# Substitutions in a nanobody against a Gemella DUF1292 protein

The surface covered by the nanobody lay on a DUF1292 domain-containing protein from Gemella. It comprised an acidic helix and neighbouring loops, where aromatic and aliphatic side chains sat among the charges.

Target: MISEKFKEYIFIDEENDIIKGRMVRYRFPNGYGASVIEGEDSYGLELLVLEFSESDYGDTATEFTDDVMGFIDDEELDEILERISRLGEDGKEDS

Starting nanobody: QVQLQESGGGLVQAGGSLRLSCAASGSTSGISFMGWYRQAPGKEREFVAGINSHGSTYYADSVKGRFTISRDNDTVYLQMNSLKPEDTAVYYCAARALLSSVRSLFTEYWGQGTQVTVSS

Structure prediction before any mutation:
């Protein structure tokens, strides 16, 4: 659950008794980030996309998803974090 | 777009085996996860088994040790052994694809389902 590629963007890394596991939060310069958890009842890593428009802790980025993405391993985590770090890049048309 | 086609359902006696297949076609390069869900009459759809693009597998507790998920390219298989009447359900294949869009991170695709009936 720690991305070597993106570890410099970690701003929270804590054990959480409610989920009985670990929570790691990433914040990127583009104003988005991710909350990544792995707990007793999770299927692999679970990820929620964050936005930081109103708090430094982060809020759910409901523009992109309002649900947790599960079934993530460490390799897929790097790919997802890369995509989140590029959100809002390039004002040109999507295909 | 991605289309999912399930096959392999049917009627089997308790203790028997079935093998489900789910073939993905179309723009499949972005698929990061494929899996099986099931829904019995009057119940909510529940997760059964899944496999990600790196080969990691996941199972619901109710099927561990009896079901095995595997993948060959864009086709996912669910080997179901030691079947019980409680396994009777419509089995749905689902896939998650990661997108490159600045407006959406992923999308999900669903098959139409295949009936599995386990008789005593």
């Amino acid at each position: 659950m720690i991305s070597e590629k993106f570890k410099e963007y970690i701003f929270i890394d804590e054990e959480n008794d409610i989920i009985k596991g670990r929570m790691v939060r990433y914040r990127f310069p583009n104003g988005y980030g991710a909350s990544v958890i792995e707990g007793e009842d999770s299927y692999g890593l679970e990820l929620l996309v964050l936005e930081f428009s109103e708090s430094d802790y982060g809020d759910t980025a409901t523009e992109f998803t309002d649900d947790v993405m599960g079934f993530i391993d460490d390799e897929e985590l790097d790919e997802i974090l890369e995509r989140i770090s590029r959100l809002g890049e390039d004002g040109k048309e999507d295909s | 777009q991605v289309q999912l086609q399930e096959s392999g359902g049917g009627l089997v006696q308790a203790g028997g085996s079935l093998r489900l297949s789910c073939a993905a076609s179309g723009s499949t390069s972005g698929i990061s996860f494929m899996g099986w869900y099931r829904q019995a009459p009057g119940k909510e759809r529940e997760f059964v088994a899944g496999i990600n693009s790196h080969g990691s597998t996941y199972y619901a507790d109710s099927v561990k040790g009896r079901f095995t998920i595997s993948r060959d390219n864009d086709t996912v298989y669910l080997q179901m052994n030691s079947l019980k009447p409680e396994d009777t359900a419509v089995y749905y294949c689902a896939a998650r694809a990661l997108l490159s869009s600045v407006r959406s991170l992923f999308t999900e695709y669903w098959g139409q389902g295949t009936q599995v009936t386990v008789s005593s």

All structures and changes in binding described here were computed, and none was measured. Each mutant was built on and compared with the incumbent, the best design up to that point. Numbering is sequential along each chain rather than by an antibody scheme, and substitutions always refer to the nanobody.

## p.Leu98Glu/p.Ser100Gln

Predicted binding was weaker with p.Leu98Glu/p.Ser100Gln, so the starting design stayed. In CDR3, Leu98 had rested against target Met69, Glu79, Ile80 and Arg83, while Ser100 hydrogen-bonded to that arginine. The mutant could not be placed reliably, but a carboxylate plausibly suited this partly nonpolar, partly acidic site poorly.

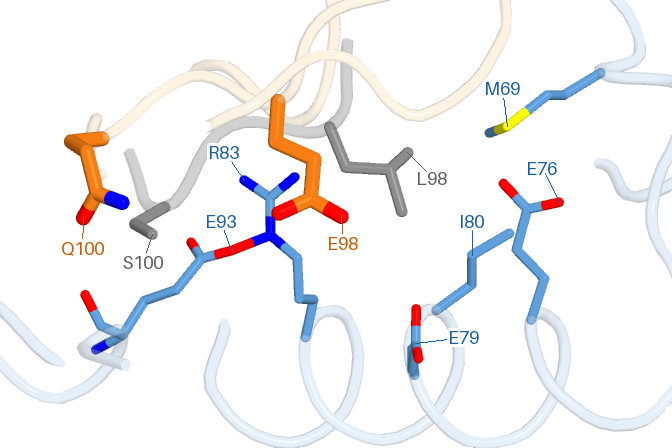
p.Leu98Glu/p.Ser100Gln near target Met69, Glu79, Ile80 and Arg83, with old side chains gray, new ones orange and target residues blue. Here and below, any dashes link polar atoms that lie close in one sampled model; only those that persist from model to model count as bonds in the text.

## p.Leu99Arg

The substitution p.Leu99Arg left predicted binding essentially unchanged and was not kept. This CDR3 position hydrogen-bonded to target Arg83 through its backbone, which arginine did just as leucine had.

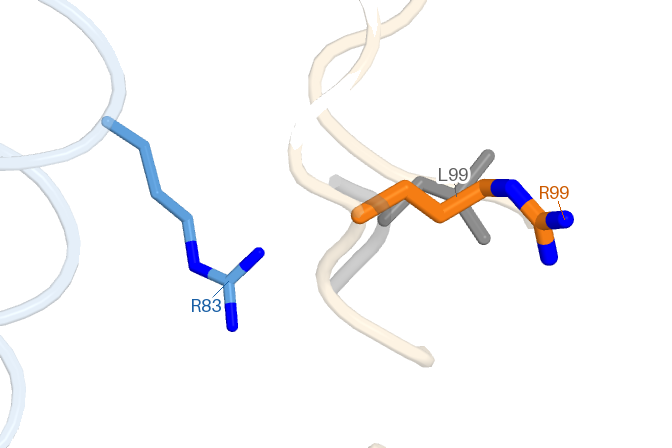
p.Leu99Arg beside target Arg83.

## p.Arg96Pro/p.Leu98Ile

With p.Arg96Pro/p.Leu98Ile, predicted binding was far weaker. Arg96 in CDR3 had contacted target Met69, hydrogen-bonded to the Gly70 backbone and formed a salt bridge with Glu76. Proline cannot supply those polar interactions, and isoleucine may have fitted the Leu98 site poorly, although no dependable pose emerged.

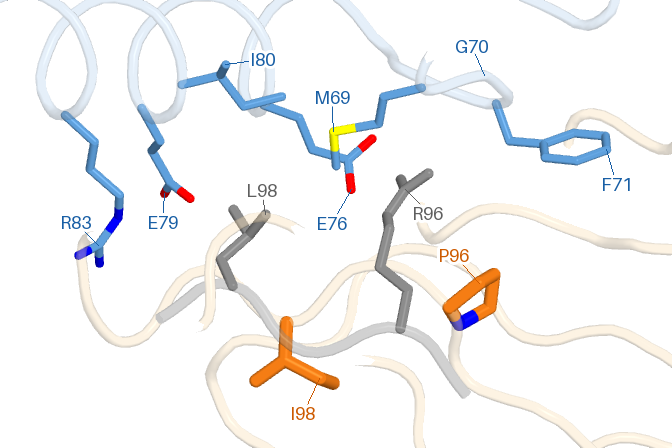
p.Arg96Pro/p.Leu98Ile near target Met69, Gly70, Glu76 and Arg83.

## p.Ser100Glu/p.Arg103Tyr

The p.Ser100Glu/p.Arg103Tyr mutant had weaker predicted binding and was discarded. It replaced the serine bonded to target Arg83 and a CDR3 arginine that grazed target Glu63 and Phe64. Its placement was uncertain, but making the loop more negative may have been unfavorable against so acidic a protein.

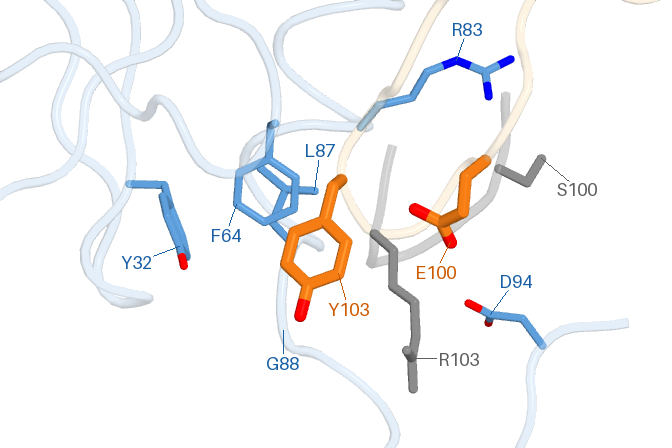
p.Ser100Glu/p.Arg103Tyr overlaid on the earlier design's pose, near target Phe64, Arg83 and Asp94.

## p.Phe33Ile/p.Asn52Lys

Predicted binding became much weaker with p.Phe33Ile/p.Asn52Lys. Phe33 in CDR1 had lain against target Phe71, and Asn52 in CDR2 had hydrogen-bonded to target Asp73. No reliable arrangement was found. Losing the aromatic ring or the short amide could have been responsible, despite lysine's complementary charge.

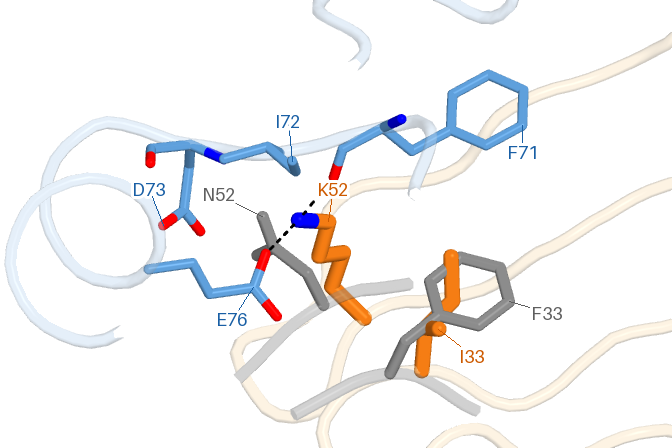
p.Phe33Ile/p.Asn52Lys near target Phe71 and Asp73.

## p.Ser32Gln/p.Phe106Tyr

The p.Ser32Gln/p.Phe106Tyr mutant showed stronger predicted binding and became the incumbent. In CDR1, the longer Gln32 kept serine's hydrogen bond to target Glu76, lay against that residue and also bonded to the target's Phe71 backbone. In CDR3, Tyr106 preserved the contact with target Met69 and added a hydrogen bond to Thr65. Nanobody Asn52 and Ser53 gained bonds to target Glu76, while Arg96 lost its salt bridge. The richer polar network probably helped, though neither substitution was tested alone.

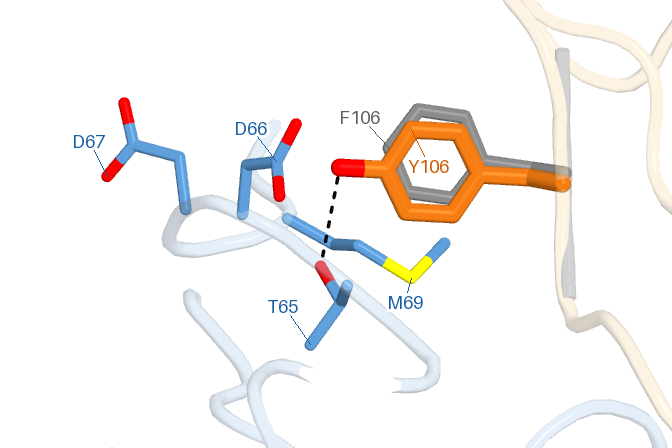
p.Phe106Tyr near target Thr65 and Met69.

## p.Tyr59Met/p.Tyr106Met

For p.Tyr59Met/p.Tyr106Met, predicted binding was weaker than the incumbent's. Position 59 in CDR2 only brushed target Tyr43 with either side chain. Met106 still touched target Met69 but lacked the hydrogen bond to Thr65, and nanobody Ser53 lost its bond to target Glu76. These polar losses offered the likeliest explanation.

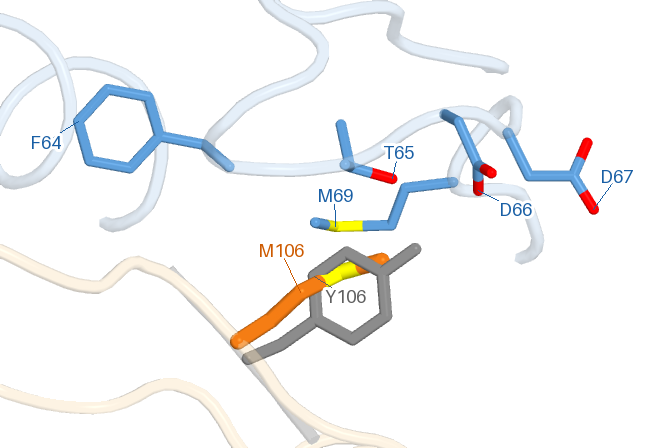
p.Tyr106Met near target Thr65 and Met69.

## p.Ser56Thr/p.Val102Pro

Stronger predicted binding made p.Ser56Thr/p.Val102Pro the new incumbent. Thr56 in CDR2 retained serine's hydrogen bond to target Asp73. Pro102 in CDR3 kept valine's main-chain bond with target Gly88 and its contact with Lys92, and now also nestled against Gly88 and Glu89. Proline may have stiffened the loop in a suitable shape, but its contribution could not be separated from threonine's.

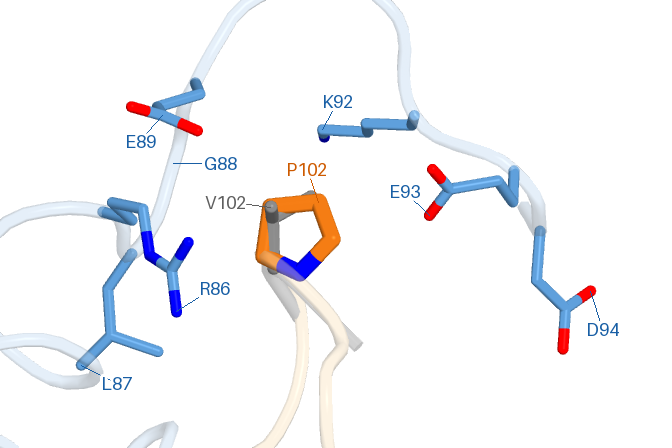
p.Val102Pro beside target Gly88, Glu89 and Lys92.

## p.Arg96His/p.Arg103Thr

Introducing p.Arg96His/p.Arg103Thr weakened predicted binding. His96 touched target Phe71 in place of arginine's interactions with Met69 and Gly70. Arg103 had by then formed a salt bridge with target Asp94, which threonine could not replace. Nanobody Gln32 and Thr56 also lost their hydrogen bonds to the target, suggesting that the disturbance spread beyond CDR3.

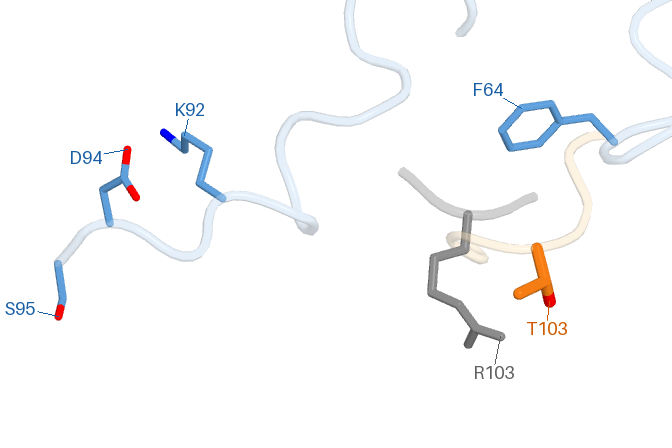
p.Arg103Thr near target Phe64 and Asp94.

## p.Leu99His

On its own, p.Leu99His strengthened predicted binding, and it was carried forward. The backbone hydrogen bond to target Arg83 persisted, as it had with arginine, while nanobody Leu105 lost contact with target Met69. The contacts did not explain the gain.

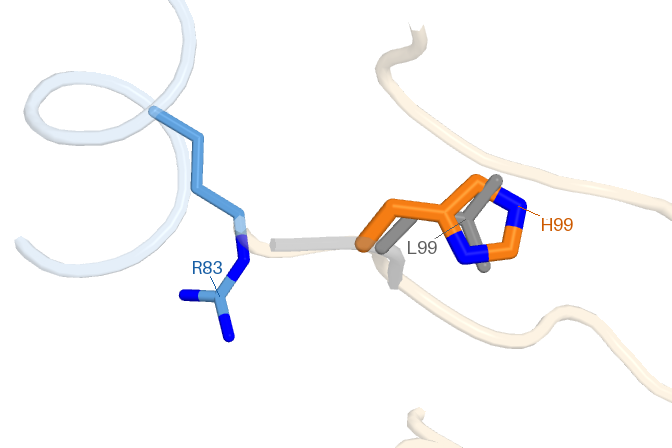
p.Leu99His beside target Arg83.

## p.Ser53Thr/p.Leu105Ile

Far weaker predicted binding followed p.Ser53Thr/p.Leu105Ile. In CDR2, Thr53 lost serine's hydrogen bond to target Glu76. In CDR3, Leu105 had leaned on target Arg83 and Ile84, whereas isoleucine met Val49, Ile84 and Leu87. Nanobody Thr56 also lost its bond to target Asp73. Though chemically conservative, these β-branched replacements may have shifted the fit.

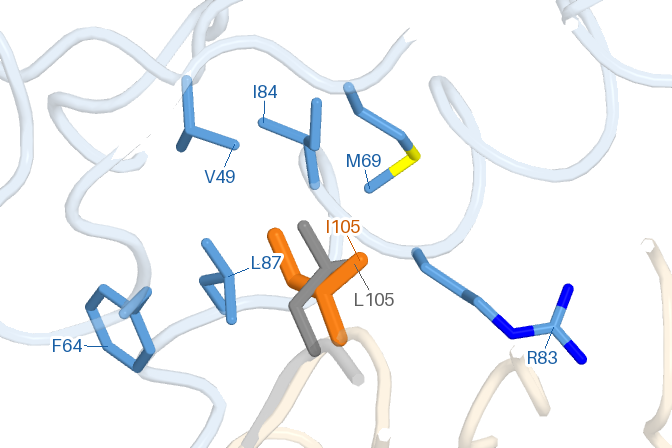
p.Leu105Ile among target Val49, Arg83, Ile84 and Leu87.

## p.Ser104Gly/p.Leu105Asn

The p.Ser104Gly/p.Leu105Asn mutant was predicted to bind much more weakly. Position 104 made little contact before or after, but Asn105 left target Arg83 and Ile84 and merely skimmed Phe64. Nanobody Pro102 and Tyr106 lost their hydrogen bonds to target Gly88 and Thr65, respectively, and new bonds from CDR2 did not compensate. Losing a hydrophobic anchor while adding a flexible glycine probably loosened CDR3.

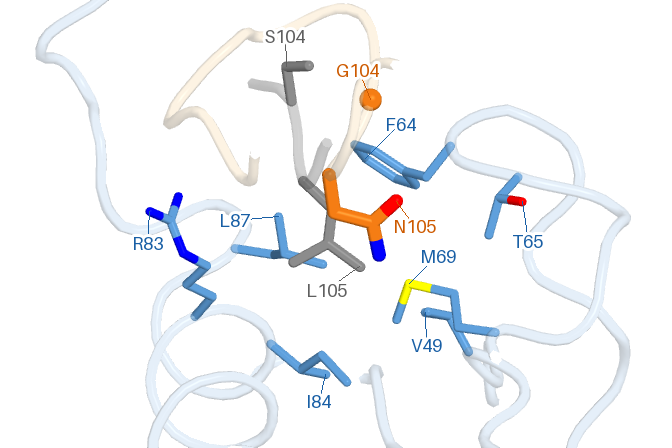
p.Ser104Gly/p.Leu105Asn near target Phe64, Arg83 and Ile84.

## p.Ser100Ala/p.Tyr106Phe

Predicted binding was far weaker for p.Ser100Ala/p.Tyr106Phe. Ser100 now scarcely reached target Arg83, and the same held for alanine. Phe106 stayed against target Thr65 and Met69 but could not hydrogen-bond to the threonine. This pointed to the tyrosine hydroxyl, although a role for Ser100 in shaping the loop was not excluded.

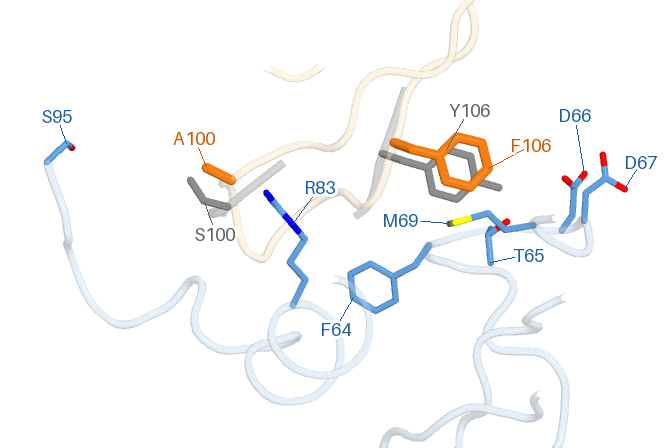
p.Ser100Ala/p.Tyr106Phe near target Thr65, Met69 and Arg83.

## p.Tyr58Gly/p.Leu105Asp

Combining p.Tyr58Gly/p.Leu105Asp greatly weakened predicted binding. Tyr58 in CDR2 had sat against target Tyr43 and Phe71, and Leu105 against target Arg83 and Ile84. The mutant had no trustworthy pose, but removing the ring or placing a charge at a largely nonpolar site could each have been costly.

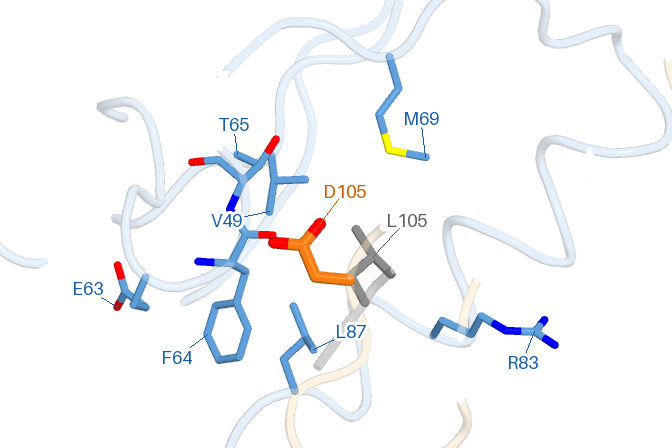
p.Leu105Asp overlaid on the earlier design's pose, near target Val49, Phe64, Arg83 and Leu87.

## p.Gln32Ser/p.His99Arg

With p.Gln32Ser/p.His99Arg, predicted binding was much weaker. Ser32 still bonded to target Glu76 but no longer to the Phe71 backbone. Nanobody Asn52 and Ser53 lost their bonds to target Glu76, and the return of the Arg96 salt bridge did not make up the deficit. Glutamine thus appeared to support this network. Arg99 kept the backbone bond to target Arg83, yet giving up histidine probably contributed too.

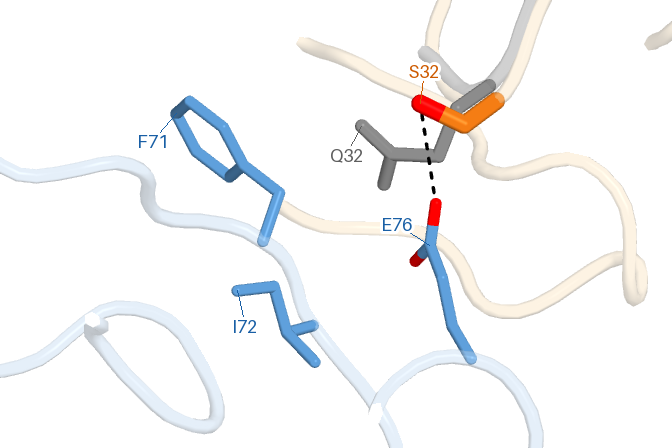
p.Gln32Ser near target Phe71 and Glu76.

## p.Leu98Thr

The single substitution p.Leu98Thr made predicted binding far weaker, and the incumbent stood. Leu98 had pressed against target Arg83, which the shorter threonine hardly reached. Nanobody Gln32 lost its interactions with target Phe71 and Glu76, while His54 and Tyr58 gained hydrogen bonds elsewhere on the target. Leucine's nonpolar bulk therefore seemed to help position the wider interface.

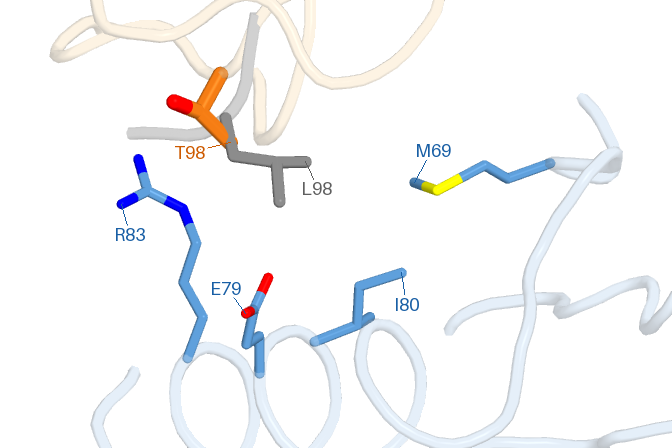
p.Leu98Thr near target Met69, Glu79, Ile80 and Arg83.

## The resulting design and the target's preferences

The best design carried p.Ser32Gln/p.Ser56Thr/p.Leu99His/p.Val102Pro/p.Phe106Tyr. Its predicted binding was far stronger than that of the starting nanobody, and its interface was modelled with confidence.

Final nanobody: QVQLQESGGGLVQAGGSLRLSCAASGSTSGIQFMGWYRQAPGKEREFVAGINSHGTTYYADSVKGRFTISRDNDTVYLQMNSLKPEDTAVYYCAARALHSSPRSLYTEYWGQGTQVTVSS

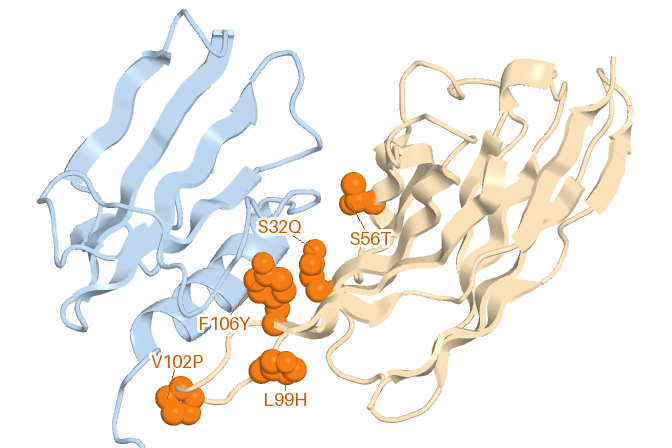
The whole final complex, with the target pale blue, the nanobody pale orange and side chains that differ from the start as orange spheres.

The predictions favored polar side chains around target Asp73, Glu75 and Glu76, supplied by nanobody Gln32, Asn52, Ser53, His54 and Thr56. The target's Tyr43 and Phe71 patch was covered by the rings of nanobody Phe33, Tyr58 and framework Phe47.

In CDR3, they favored leucines at 98 and 105 against the target helix around Arg83, arginine at 96 reaching the target's Gly70 backbone, and tyrosine at 106 combining a ring against target Met69 with a hydroxyl for Thr65. Histidine was preferred at 99, and proline suited position 102 beside target Gly88. Only the preferences at 98 and 99 rested on single substitutions; the rest were inferred from pairs or from contacts alone.

The predictions argued against replacing either leucine with polar, charged or β-branched residues, removing the aromatic rings or the Tyr106 hydroxyl, shortening Gln32, and making CDR3 more negative.